Side-chain swaps in a minibinder against an HU family protein

A methionine, set in a helix among other nonpolar residues, marks this site on the HU family DNA-binding protein from an uncultured Alistipes species. The binder has 71 residues and three helices. Every structure and outcome here is a computed prediction, and none comes from an assay.

Target sequence: MKSVIENCIKPLKNDKTMTKDELATKVAQKCGLSHSDALRAIEGMMTVMSGAFSSGENIYLRGFGTFKIVLRQAKNGRDISRNQEVSIPEHHAVKFIPCSRLKERVRKSNRCQH

Starting binder: QSSDEEKEAAQAYANAFGSLLLLASDDDYSDSEKEEIKKWLSEDIAILEKYDNPLAKDGAEILRKVLKNMS

Each variant is compared with the parent sequence, the best design up to that point. Residues are the binder's unless marked as the target's.

1. Problem: What follows from F17→Y and A24→Y in helix 1, with I62→Y in helix 3? Solution: Together they are expected to hurt badly. In the parent, F17 rests on target A41 and M45, A24 on target K30, and I62 on target L33, D37, R40 and A41. The variant has no reliable placement, perhaps because the tyrosines crowd these spots.

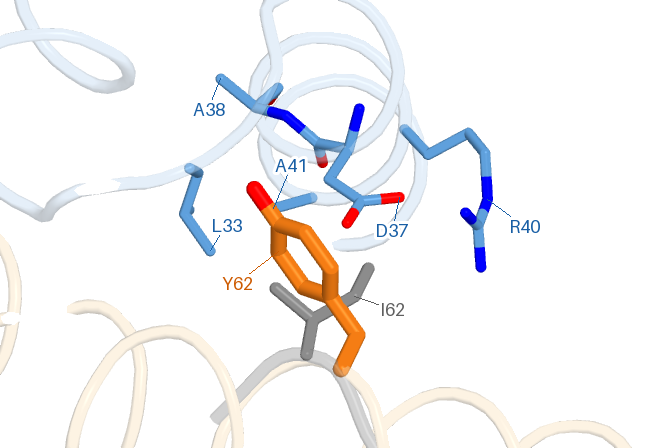
I62→Y overlaid on the parent's pose near target L33, D37, R40 and A41, with the old side chain gray, the new orange and target residues blue. Dashes in these pictures mark polar contacts in a single prediction; the text counts only contacts that most of the models share.

2. Problem: How does L55→D in helix 3 fare? Solution: This swap is expected to hurt greatly. Leucine covers target T47 and V48, whereas the variant cannot be positioned with confidence. A carboxylate probably sheds its water here without gaining a partner.

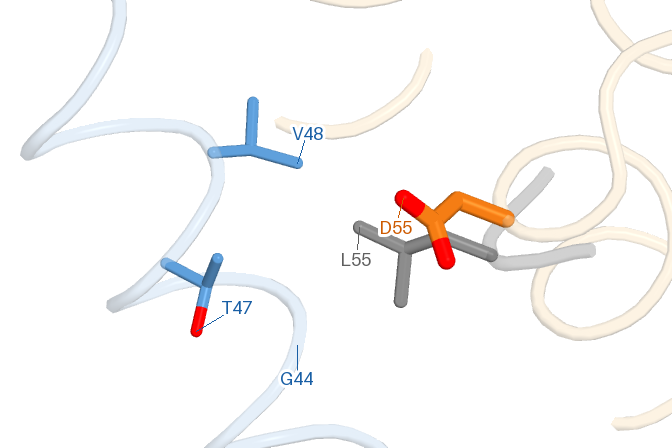
L55→D beside target G44, T47 and V48.

3. Problem: What does A24→D in helix 1 do? Solution: Expect it to hurt severely. Alanine touches target K30, yet offering that lysine an acid leaves the binding mode uncertain. The spot may be too snug or too nonpolar for aspartate.

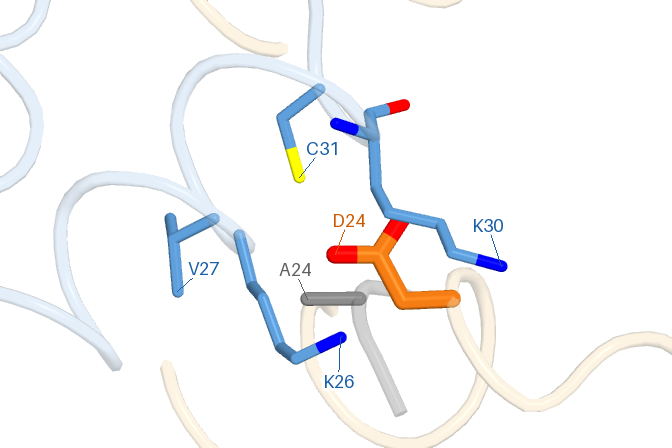
A24→D overlaid on the parent's pose near target K26, V27, K30 and C31.

4. Problem: What comes of G18→T and L22→Y in helix 1, with V66→L in helix 3? Solution: The set is expected to hurt heavily. G18 grazes target M45 and L61, L22 meets target R62 and G63, and V66 meets target C31 and L33. Each swap adds bulk, which may explain why no dependable complex emerges.

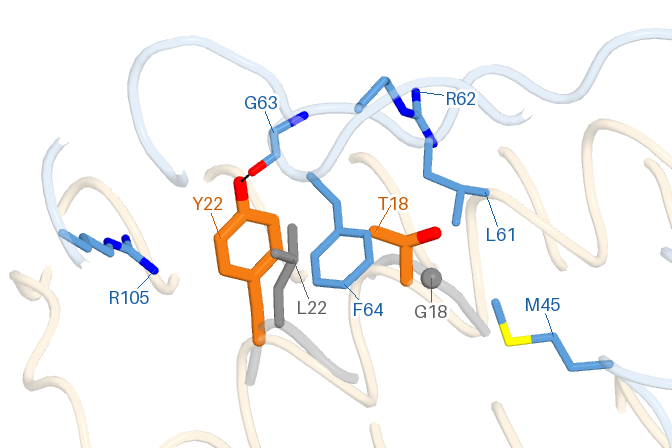
L22→Y and G18→T near target M45, L61, R62 and G63.

5. Problem: How do A10→Q and S19→T in helix 1 fare with K65→G in helix 3? Solution: They are expected to hurt a great deal. A10 only brushes target V48, and S19 target R62, but K65 lies along target L33 and pairs with target D37. The variant's placement is doubtful. Glycine removes that charge and may loosen the helix, though the other swaps could share the blame.

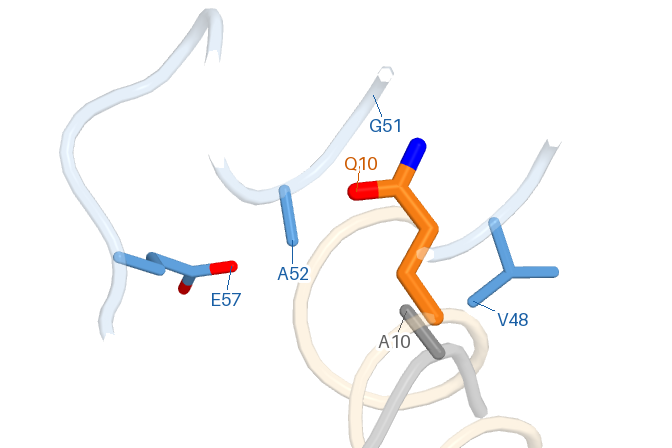
A10→Q near target V48, G51, A52 and E57.

6. Problem: What about A14→L in helix 1, D27→Q in the following loop and N69→H in helix 3? Solution: This combination is expected to help, and it becomes the parent sequence. Leucine keeps alanine's contact with target I59 and adds target V48, plausibly filling nonpolar space. Q27 hydrogen-bonds to target R105, where aspartate had no steady partner. H69 leans on target C31 and G32, replacing asparagine's backbone hydrogen bonding. No swap can be credited alone.

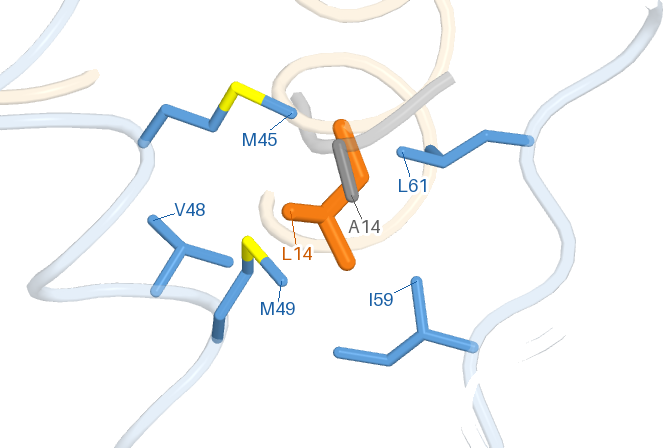
A14→L among target M45, V48, M49, I59 and L61.

7. Problem: What is the effect of E33→Q in helix 2? Solution: Little change is expected, and the parent stays. Neither side chain holds steady contact with the target. K7 gains a salt bridge to target E57, without evident benefit.

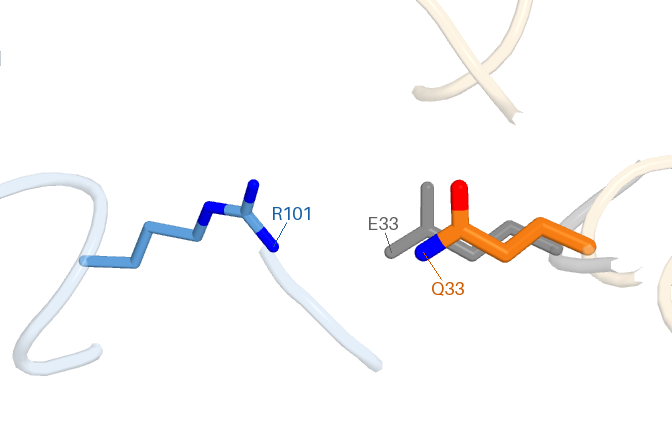
E33→Q near target R101.

8. Problem: What happens with G18→Y, V66→Q and H69→T? Solution: These swaps are expected to hurt sharply. In the parent, G18 skims target M45 and L61, while V66 and H69 flank target C31. The variant finds no convincing fit. Tyrosine may be too large for the gap, and glutamine too polar for valine's seat.

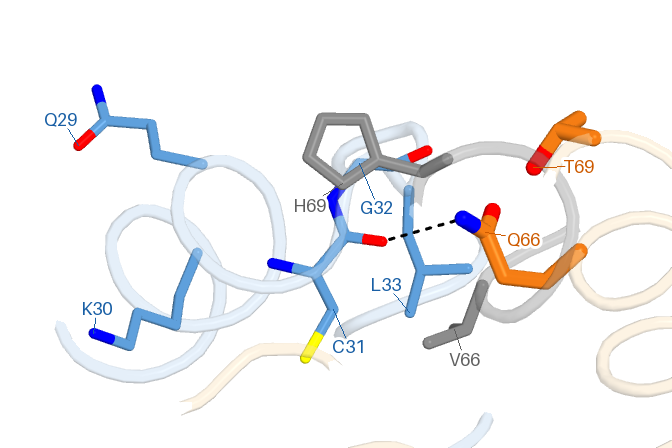
V66→Q and H69→T beside target C31, G32 and L33.

9. Problem: How does the binder take Y13→A and L21→S in helix 1, with Q27→N? Solution: The changes are expected to hurt greatly. Y13 covers target G44, M45 and V48, L21 also meets that methionine, and Q27 bonds to target R105. All become shorter, and the lost coverage may be why the complex cannot be reliably modelled.

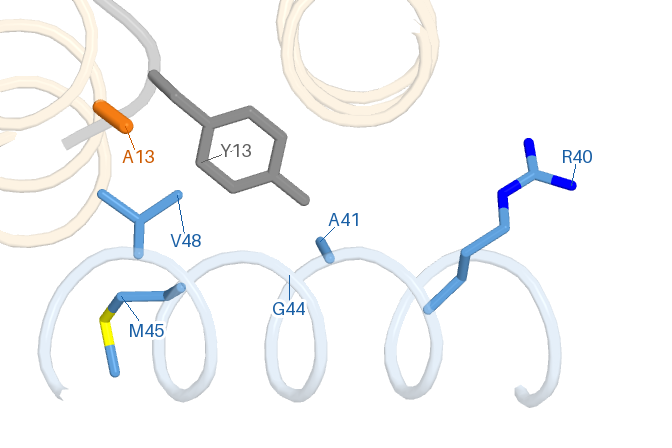
Y13→A facing target G44, M45 and V48.

10. Problem: What results from E36→S in helix 2 with V66→I? Solution: The pair is expected to hurt badly. Position 36 has no steady target contact either way. I66 keeps target L33 but loses valine's contact with target C31, and I62 leaves target D37. These small shifts do not fully explain so large a drop.

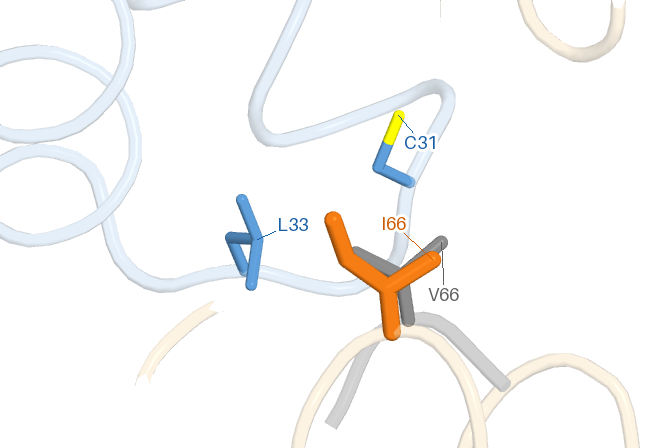
V66→I beside target C31 and L33.

11. Problem: What do F17→M and G18→A do in helix 1? Solution: They are expected to help, and both enter the parent sequence. M17 retains phenylalanine's contacts with target A41 and M45, while A18 settles against target L61, which glycine only grazed. L14 now reaches target M45, and Q11 bonds to the backbone of target Y60. Methionine's flexibility and alanine's helix preference could each contribute.

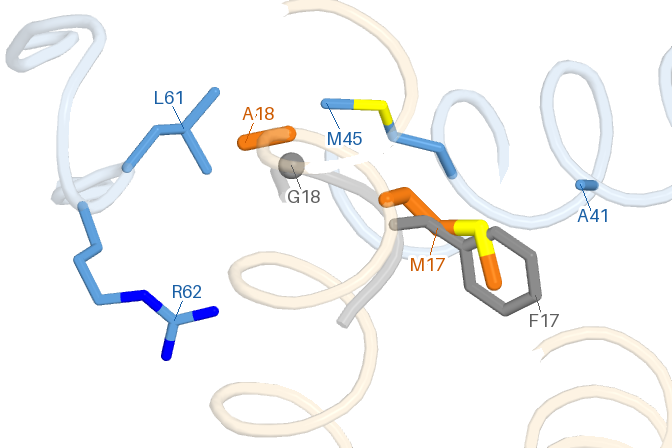
F17→M and G18→A near target A41, M45 and L61.

12. Problem: How do M17→R and L20→I in helix 1 fare? Solution: Expect them to hurt severely. M17 lies against target A41 and M45, and L20 against target C31, but the variant's position is unresolved. Burying arginine's charge among nonpolar residues is a likely cost, and isoleucine's branching may add another.

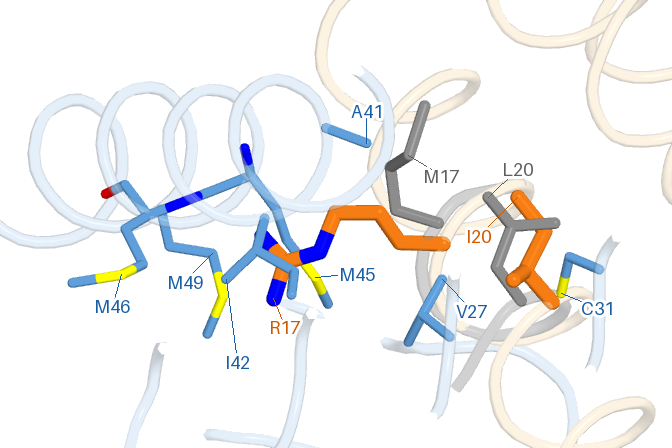
M17→R and L20→I overlaid on the parent's pose near target C31, A41 and M45.

13. Problem: What follows from Y13→M with I62→R? Solution: This variant is expected to hurt binding heavily and has no trustworthy placement. Besides covering the target helix, Y13 now hydrogen-bonds to the backbone of target A41, which methionine's side chain cannot replicate. Arginine also brings charge to where I62 meets target L33 and A41.

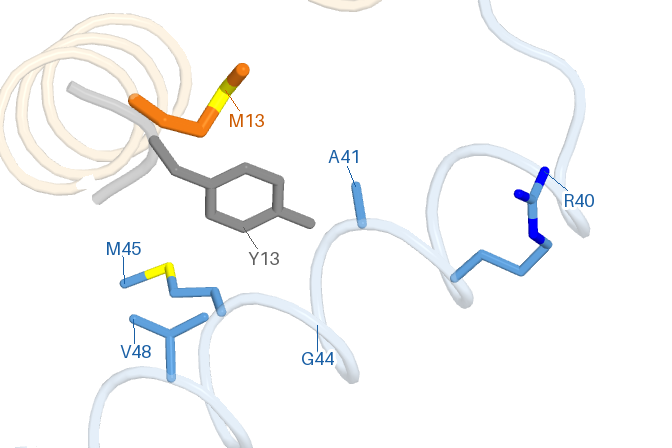
Y13→M near target A41, G44, M45 and V48.

14. Problem: What about A18→K, L20→W and L23→I, all in helix 1? Solution: They are expected to hurt a great deal. K18 still touches target L61, and W20 extends from target C31 to target V27 and A41. However, I23 loses leucine's contact with target C31, and N15 lets go of target R62. The added bulk may displace the helix.

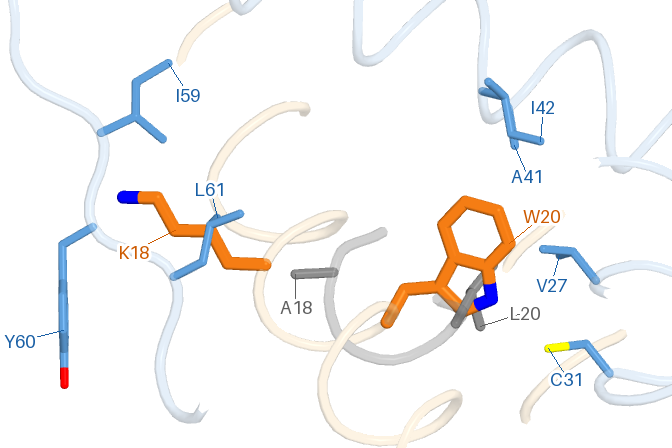
L20→W and A18→K near target V27, C31, A41 and L61.

15. Problem: What does N15→E in helix 1 do? Solution: It is expected to hurt, though less drastically. Asparagine nestles against target R62 and hydrogen-bonds to its backbone. Glutamate trades this for a salt bridge, while S19 loses its bond to that arginine and Q11 its bond to target Y60. The neutral network seems worth more than the charge pair.

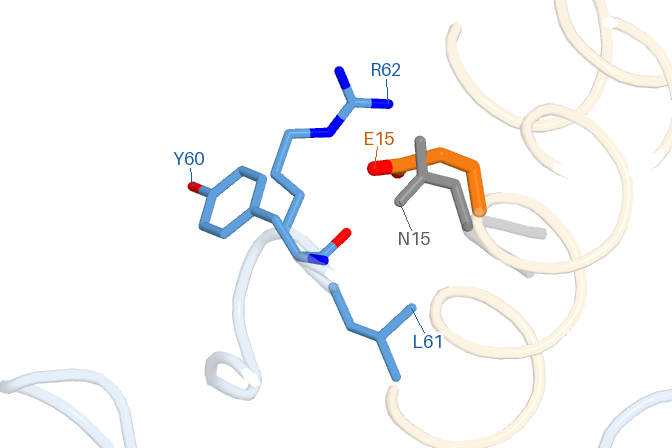
N15→E beside target Y60, L61 and R62.

16. Problem: How do Y13→Q and A16→R in helix 1 fare? Solution: Together they are expected to hurt greatly. Q13 keeps none of tyrosine's steady contacts around target A41 and M45. R16 reaches target A41, whereas alanine brushed target R62, but this apparently cannot make up for the missing ring and weakened bonding to that arginine.

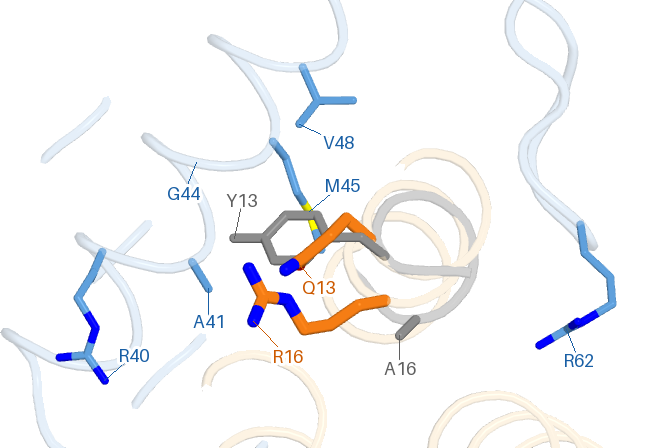
Y13→Q and A16→R near target A41, M45 and R62.

17. Problem: What comes of H69→L in helix 3? Solution: The swap is expected to hurt sharply. Histidine touches target C31 and G32 and hydrogen-bonds to the backbone of target K30, while leucine retains only the glycine contact. Carbonyls at the end of this target helix probably favor a hydrogen-bond donor.

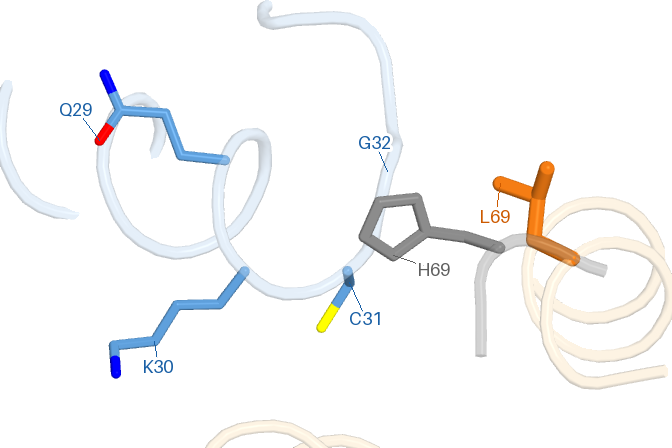
H69→L beside target K30, C31 and G32.

18. Problem: What is the effect of D26→F in the loop after helix 1? Solution: This swap is expected to help and joins the parent sequence. Aspartate's salt bridge with target K26 gives way to a ring lying against target L102 and R105. A18 also gains target F64, though Q27 loses its bond to target R105. The new nonpolar contact plausibly outweighs the lost polar ones.

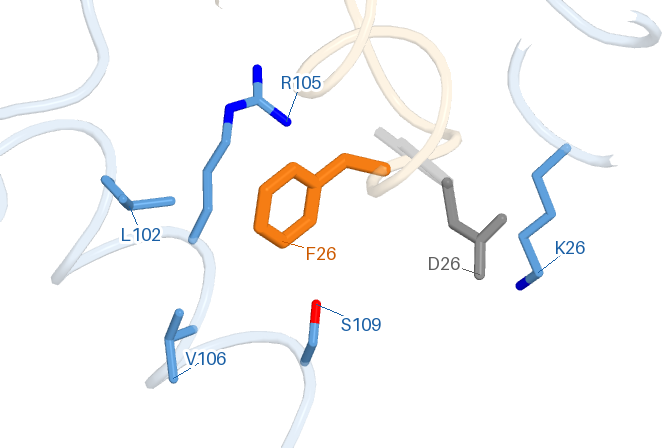
D26→F near target K26, L102 and R105.

The best design carries A14→L, F17→M, G18→A, D26→F, D27→Q and N69→H. It is predicted to bind far better than the start, with a confidently modelled interface.

Final binder: QSSDEEKEAAQAYLNAMASLLLLASFQDYSDSEKEEIKKWLSEDIAILEKYDNPLAKDGAEILRKVLKHMS

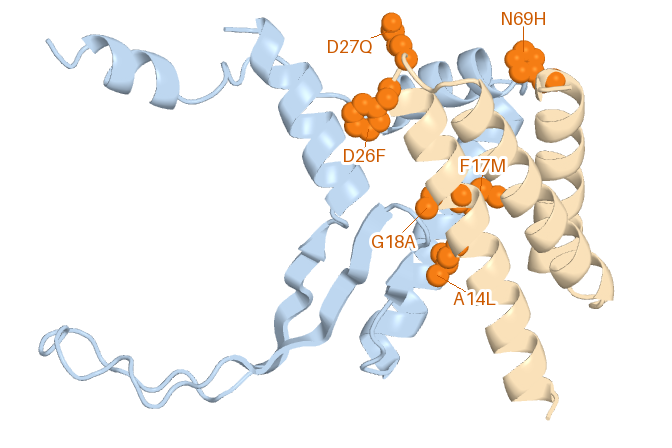
The final complex, target pale blue and binder pale orange, with side chains that differ from the start as orange spheres.

The predictions favor a nonpolar face on helix 1, with Y13, L14, M17, a small A18 and L21 covering the region around target M45 and L61. They also favor leucine at 55 against target V48 and an aromatic ring at 26 against target L102. Polar groups do well where they meet the target's backbone, as with N15 at target R62 and histidine at 69 by the loop following target C31. At the rim, D28, D44, D58 and K65 pair with target R105, R62, R40 and D37, respectively.

The predictions disfavor aspartate at 24 or 55, glutamate at 15 and leucine at 69. Evidence from combined swaps also warns, less conclusively, against replacing Y13 or V66, putting arginine at 17 or 62, and adding large side chains at 18 or 20.